# Editing a nanobody against a dihydroorotate dehydrogenase subunit

The target is the FAD-binding FR-type domain of the probable dihydroorotate dehydrogenase B (NAD(+)) electron transfer subunit from Methanocaldococcus jannaschii.

Target sequence: EKPVICRIKEIIEESPTVKTFVVDKDFDFKPGQFAMLWLPGVDEKPFGFSSKNSFSVARVGEFTKKMHELKEGDIIGVRGPYGTYFEP

Starting nanobody, numbered sequentially along the chain: QVQLQESGGGLVQAGGSLRLSCAASGSTSGIVQRGWYRQAPGKLRELVAAIFDDGSTNYADSVKGRFTISRDNAKNTVYLQMNSLKAEDTAVYYCNAVVRYGYGFDQYWGQGTQVTVSS

Structure prediction before any mutation:
Amino acid sequence: EKPVICRIKEIIEESPTVKTFVVDKDFDFKPGQFAMLWLPGVDEKPFGFSSKNSFSVARVGEFTKKMHELKEGDIIGVRGPYGTYFEP
Amino acid sequence: QVQLQESGGGLVQAGGSLRLSCAASGSTSGIVQRGWYRQAPGKLRELVAAIFDDGSTNYADSVKGRFTISRDNAKNTVYLQMNSLKAEDTAVYYCNAVVRYGYGFDQYWGQGTQVTVSS
Repeated sequence: EKPVICRIKEIIEESPTVKTFVVDKDFDFKPGQFAMLWLPGVDEKPFGFSSKNSFSVARVGEFTKKMHELKEGDIIGVRGPYGTYFEP
Repeated sequence: QVQLQESGGGLVQAGGSLRLSCAASGSTSGIVQRGWYRQAPGKLRELVAAIFDDGSTNYADSVKGRFTISRDNAKNTVYLQMNSLKAEDTAVYYCNAVVRYGYGFDQYWGQGTQVTVSS
């Protein structure tokens, strides 16, 4: 399916190299599932969920560097959740 | 590390069919997605089809009903059956794998195979 278009509500700087992006939509994920995060005009990459509406991104390459340049109010796409999951 | 090798591309007339294959080798445990993306000249690479470790699939709207992704786990191979091909389907097709690695995920790509649909 198409990505769900999300607006970034909050960016939390967890460390000099890790940011958590909180979006304006909730996803019914289970632990171990992933989403494809989409930067319009750029690419998409897989990430685990940090919560129903957040993703933690370490700056390690070109895509994640561009993610780290985003501001509150910017748009990303989210496809998912996907994959098998861990049972509690 | 996962290595991916595509095959099956080529030249085909509009309305025709092709079947692409992608064999995976190396450390293939932990694969959670196999898929196909394509890139036409001057365009960004786009998802065509994906199959996930739970067996579910995802297709781009432009290919629904014409393309089918499938897999053969014994051969570590995924296939893309492309029917009713159109000129718009001309692109380099890349196979893709997403692998869970601890708390993170990595992506791996094949080298690409050209599909050209002539009118």

All structures and effects on binding described here are computed, not measured.

## 1. What does Y59N do in CDR2?

Y59N is predicted to be tolerated. The binder's tyrosine only grazes target E1, while the asparagine forms a backbone-to-backbone hydrogen bond with it, and binder R100 gains contact with target F86. These additions bring no clear benefit, so the starting design remains the template, the best design so far and the basis for the next edit.

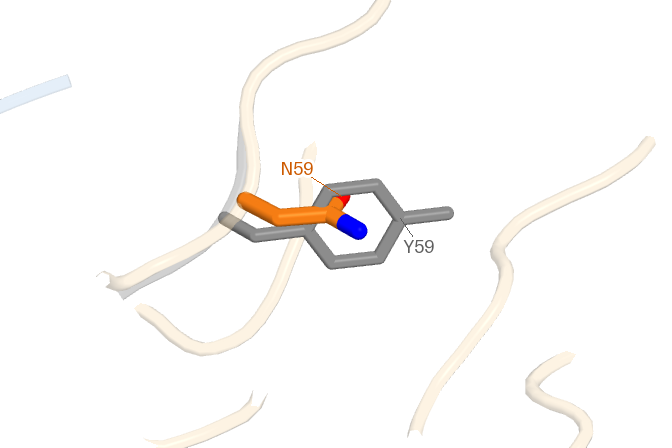
Y59N, with no target residue near enough to draw; close-ups show the old side chain in gray, the new one in orange and target residues in blue. Only one of the repeated predictions is pictured each time, with dashes for its possible hydrogen bonds; the description keeps to bonds found in a majority of the models.

## 2. How does F105Y fare in CDR3?

Computed binding goes down with F105Y. The binder's phenylalanine rests against target F34, P46 and F47, a hydrophobic patch on the strands. The tyrosine variant cannot be placed reliably, so its contacts are unknown, but a hydroxyl may be hard to accommodate on this nonpolar surface. F105 stays.

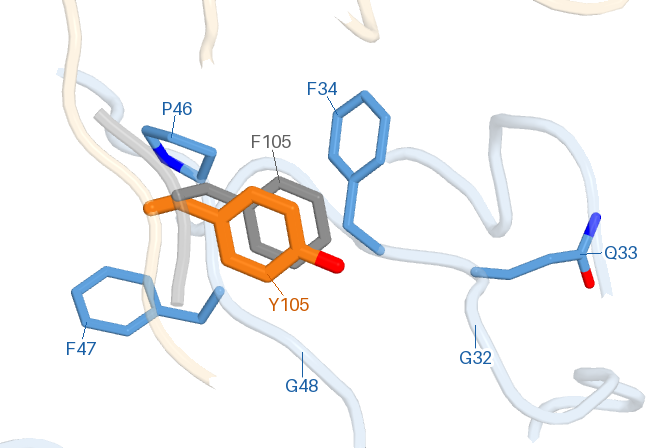
F105Y beside target F34, P46, F47 and G48.

## 3. What follows from D53T in CDR2?

D53T is predicted to be severely damaging and is dropped. The binder's aspartate lies against the target loop at G83 and T84, hydrogen bonding to both the backbone and the side chain of T84. With threonine, no dependable binding arrangement emerges. A single hydroxyl probably cannot stand in for the carboxylate.

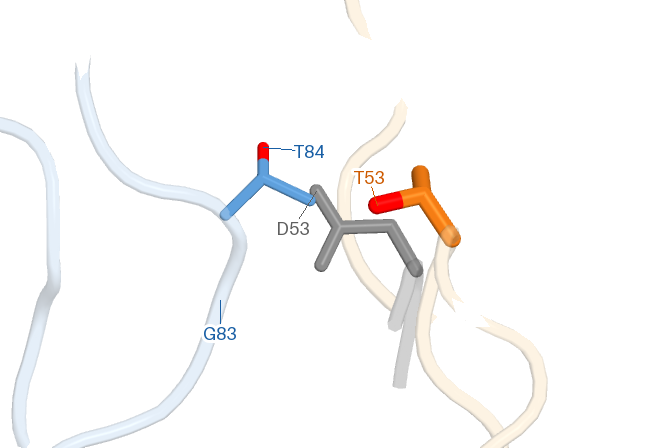
D53T beside target G83 and T84.

## 4. How does the design respond to F52Y in CDR2?

Computed binding goes up, and F52Y enters the template. Both the old and the new ring pack against target F34 and Y82, so the aromatic contact is preserved. The hydroxyl makes no identified hydrogen bond in this variant, and the contacts do not explain the gain.

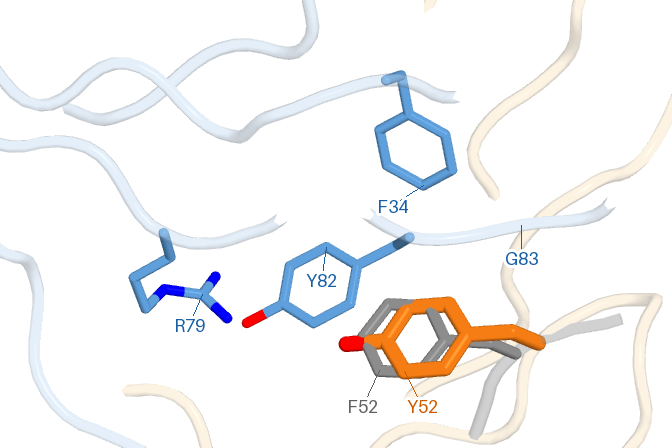
F52Y with target F34, R79, Y82 and G83.

## 5. What is the effect of Q107G in CDR3?

With Q107G, computed binding falls sharply. In the template, the glutamine hydrogen bonds to the backbone of target E44 and leans on P46. The glycine variant has no trustworthy placement. Removing the side chain presumably costs support along this strand and may loosen CDR3, so Q107 is retained.

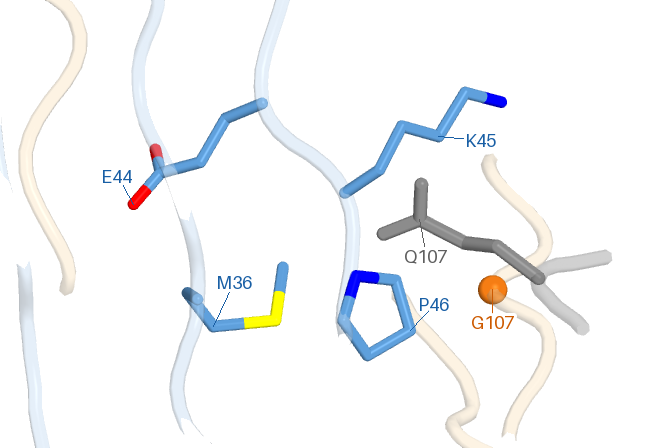
Q107G near target E44, K45 and P46.

## 6. What happens with R100W in CDR3?

The edit is predicted to be very damaging. The binder's arginine hydrogen bonds to the backbone of target G32 and T84. With tryptophan the nanobody docks differently, and W100 instead bonds to the backbone of target E1 and packs against E1, K2, P3 and R79. A rigid indole probably cannot reproduce the reach and multiple donors of arginine, which stays.

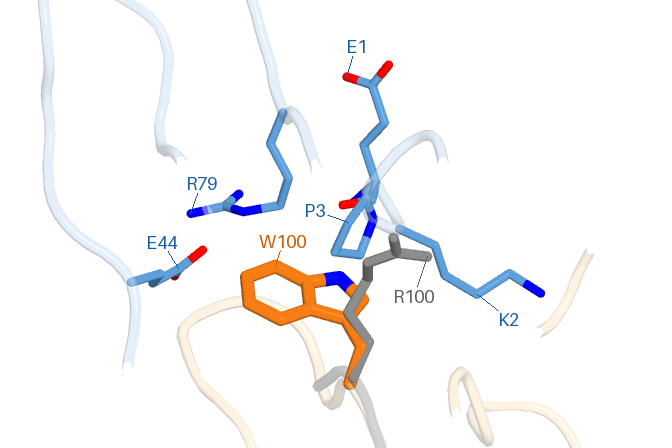
R100W with target E1, K2, P3, E44 and R79, the old binder laid onto the new pose.

## 7. Where does F105G in CDR3 lead?

F105G sends computed binding steeply down and is discarded. In the current template, the ring covers target F34, P46, F47 and G48. Without it, the model cannot settle on a complex. Glycine would leave the patch uncovered, and together with the tyrosine result this suggests a need for a sizeable, fully nonpolar side chain.

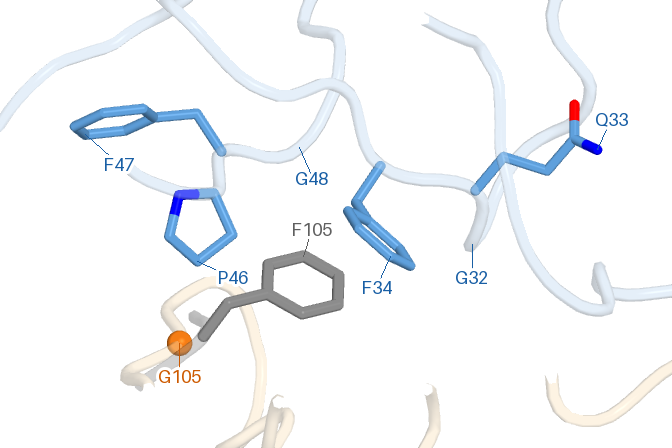
F105G with target F34, P46, F47 and G48, the variant laid onto the earlier design's pose.

## 8. What comes of G102Y in CDR3?

G102Y is predicted to be advantageous and joins F52Y in the template. Neither the glycine nor the tyrosine keeps steady contact with the target, so the interface offers no direct explanation. Replacing a flexible glycine might restrain CDR3 in a useful shape, but that is conjecture.

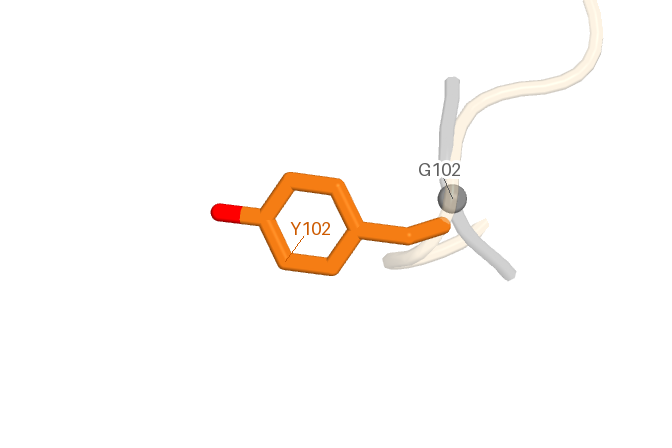
G102Y, with no target residue near enough to draw.

## 9. How does N58P play out in CDR2?

Computed binding drops heavily with N58P. The binder's asparagine hydrogen bonds to target Y82 and the backbone of E1. Proline touches both residues but, having no donor, bonds to neither.

Elsewhere, binder Y52 gains a hydrogen bond to target R79, and binder D54 packs against G83 and bonds to its backbone. Meanwhile, binder R100 loses its bond to the target's T84 backbone, and binder F105 leaves G48. The losses apparently outweigh the gains, and N58 stays.

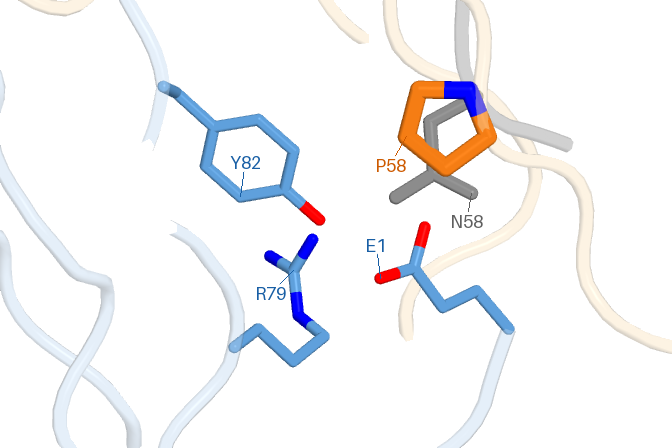
N58P with target E1, R79 and Y82.

## 10. What does Q107D do in CDR3?

Q107D raises computed binding and is carried forward. The glutamine's hydrogen bond to the backbone of target E44 disappears, but aspartate keeps the contact with P46, packs against K45 and forms a salt bridge with it. That charge pairing is the likely benefit, even though binder R45 now sits near the like-charged target K45.

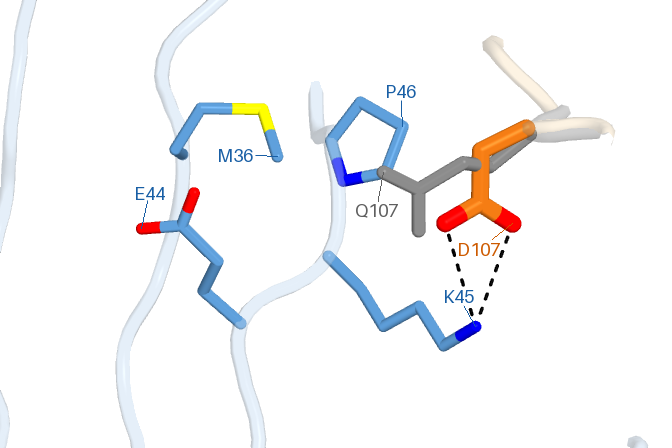
Q107D near target E44, K45 and P46.

## 11. How does Y52I fare in CDR2?

The prediction for Y52I is strongly damaging, so the template is unchanged. The binder's tyrosine lies against target F34 and Y82, whereas the isoleucine variant yields no credible docking. Hydrophobicity alone seems insufficient: a short, branched side chain probably cannot meet these aromatic residues as a broad ring does.

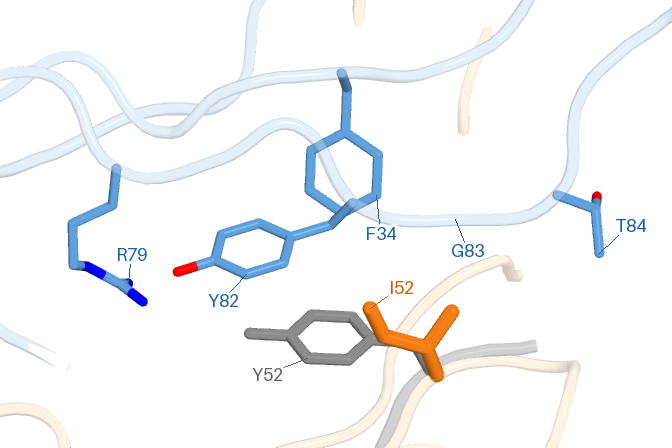
Y52I with target F34, R79 and Y82, the variant laid onto the earlier design's pose.

## 12. What is the effect of Q33I in CDR1?

Computed binding goes far down with Q33I. The binder's glutamine only brushes target F34 and M36, while isoleucine packs against both. Binder Y52 also gains a hydrogen bond to target R79, and binder D54 contacts G83 and bonds to its backbone.

However, framework Y37 loses its hydrogen bond and packing with target E44, and framework L44 parts from target G41. The closer local fit may come at the expense of the framework's grip. The binder keeps Q33.

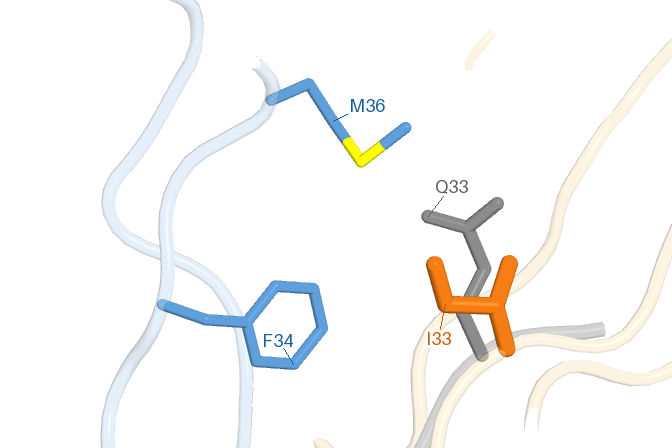
Binder Q33I with target F34 and M36.

## 13. What happens with Y52F in CDR2?

Returning to phenylalanine is predicted to be damaging, and Y52 is kept. Either ring packs against target F34 and Y82, so the contacts again leave the difference unexplained. The preference for tyrosine nevertheless holds with Y102 and D107 now present in the binder.

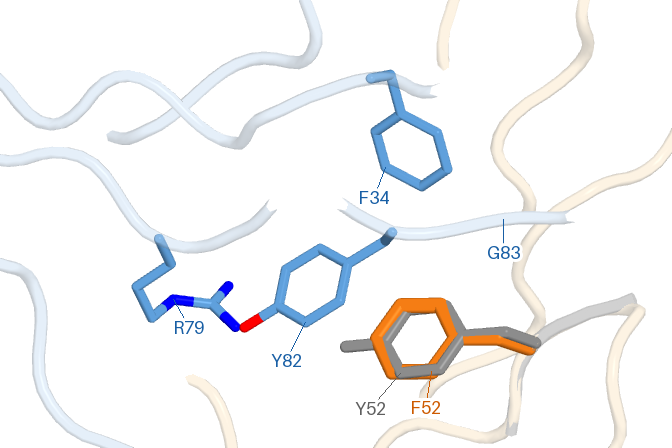
Y52F with target F34, R79, Y82 and G83.

## 14. What comes of D53S in CDR2?

D53S lowers computed binding drastically and is set aside. The template's aspartate contacts target G83 and hydrogen bonds to T84, while the serine variant's position on the target is uncertain. Serine is unbranched yet fares as poorly as threonine, which points to loss of the carboxylate as the shared problem.

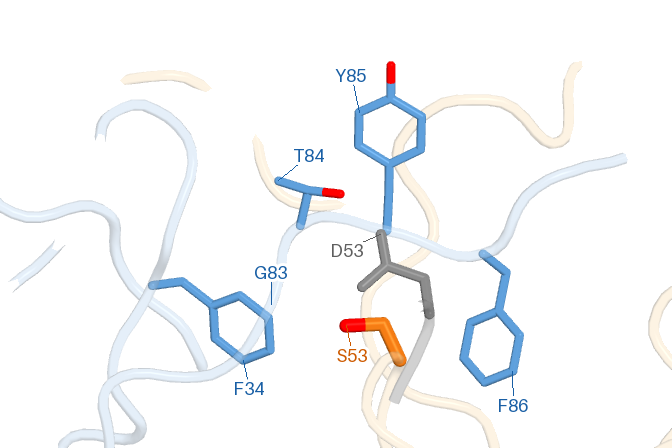
D53S beside target G83, T84, Y85 and F86.

## 15. How does the design respond to N58R in CDR2?

N58R is predicted to be highly damaging, so the asparagine remains. Arginine packs against target E1 and forms a salt bridge with it, and binder Q33 gains contact with target F34. However, the hydrogen bonds to target Y82 and the E1 backbone vanish. Proline loses them too, suggesting that they matter more here than an added charge pair.

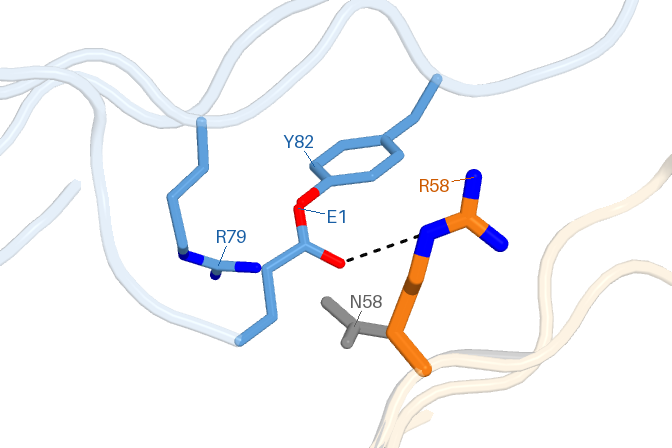
N58R with target E1, R79 and Y82.

## 16. Where does D107Y in CDR3 lead?

Computed binding plunges with D107Y, and the edit is not kept. The aspartate rests on target K45 and P46 and forms a salt bridge with K45. No convincing complex is found for tyrosine, which lacks the charge and may be too bulky. Since neutral glutamine does support a modelled complex, charge is probably only part of the explanation.

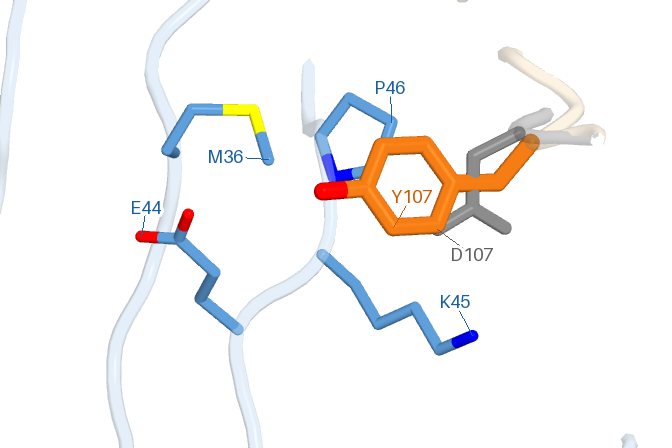
D107Y near target E44, K45 and P46.

## What does this target want from a binder?

The best design carries F52Y, G102Y and Q107D. Its computed binding is far better than that of the start, and its interface is predicted with confidence.

Final sequence: QVQLQESGGGLVQAGGSLRLSCAASGSTSGIVQRGWYRQAPGKLRELVAAIYDDGSTNYADSVKGRFTISRDNAKNTVYLQMNSLKAEDTAVYYCNAVVRYYYGFDDYWGQGTQVTVSS

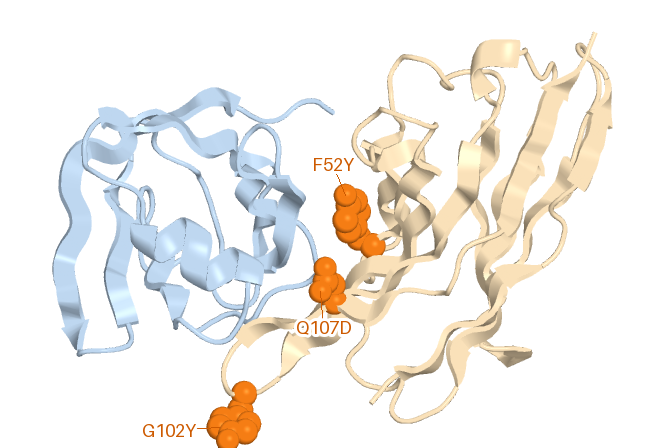
The whole final complex, with the target in pale blue, the binder in pale orange and side chains that differ from the start as orange spheres.

The predictions favor nonpolar cover for the target patch around F34 and P46, supplied by binder V32, V98 and F105. At binder position 105, phenylalanine is preferred to tyrosine or glycine. Position 52, facing target F34 and Y82, calls for an aromatic ring, preferably tyrosine. Tyrosine is also favored at 102, without steady target contact.

Around this patch, the predictions favor specific polar partners: binder D53 for target T84, N58 for target Y82 and the E1 backbone, R100 for the backbone of target G32 and T84, and D107 for target K45. The framework contributes too, with Y37 meeting target E44, L44 meeting target G41 and R45 forming a salt bridge with target D43, although these binder positions are untested.

The predictions argue against small hydroxyl side chains at binder position 53, proline or arginine at 58, tryptophan at 100, glycine or tyrosine at 107, and isoleucine at 33 or 52. New packing or a new salt bridge is a poor trade in these models when established hydrogen bonds are given up around the interface, with the exchange at 107 showing that each site has to be judged individually.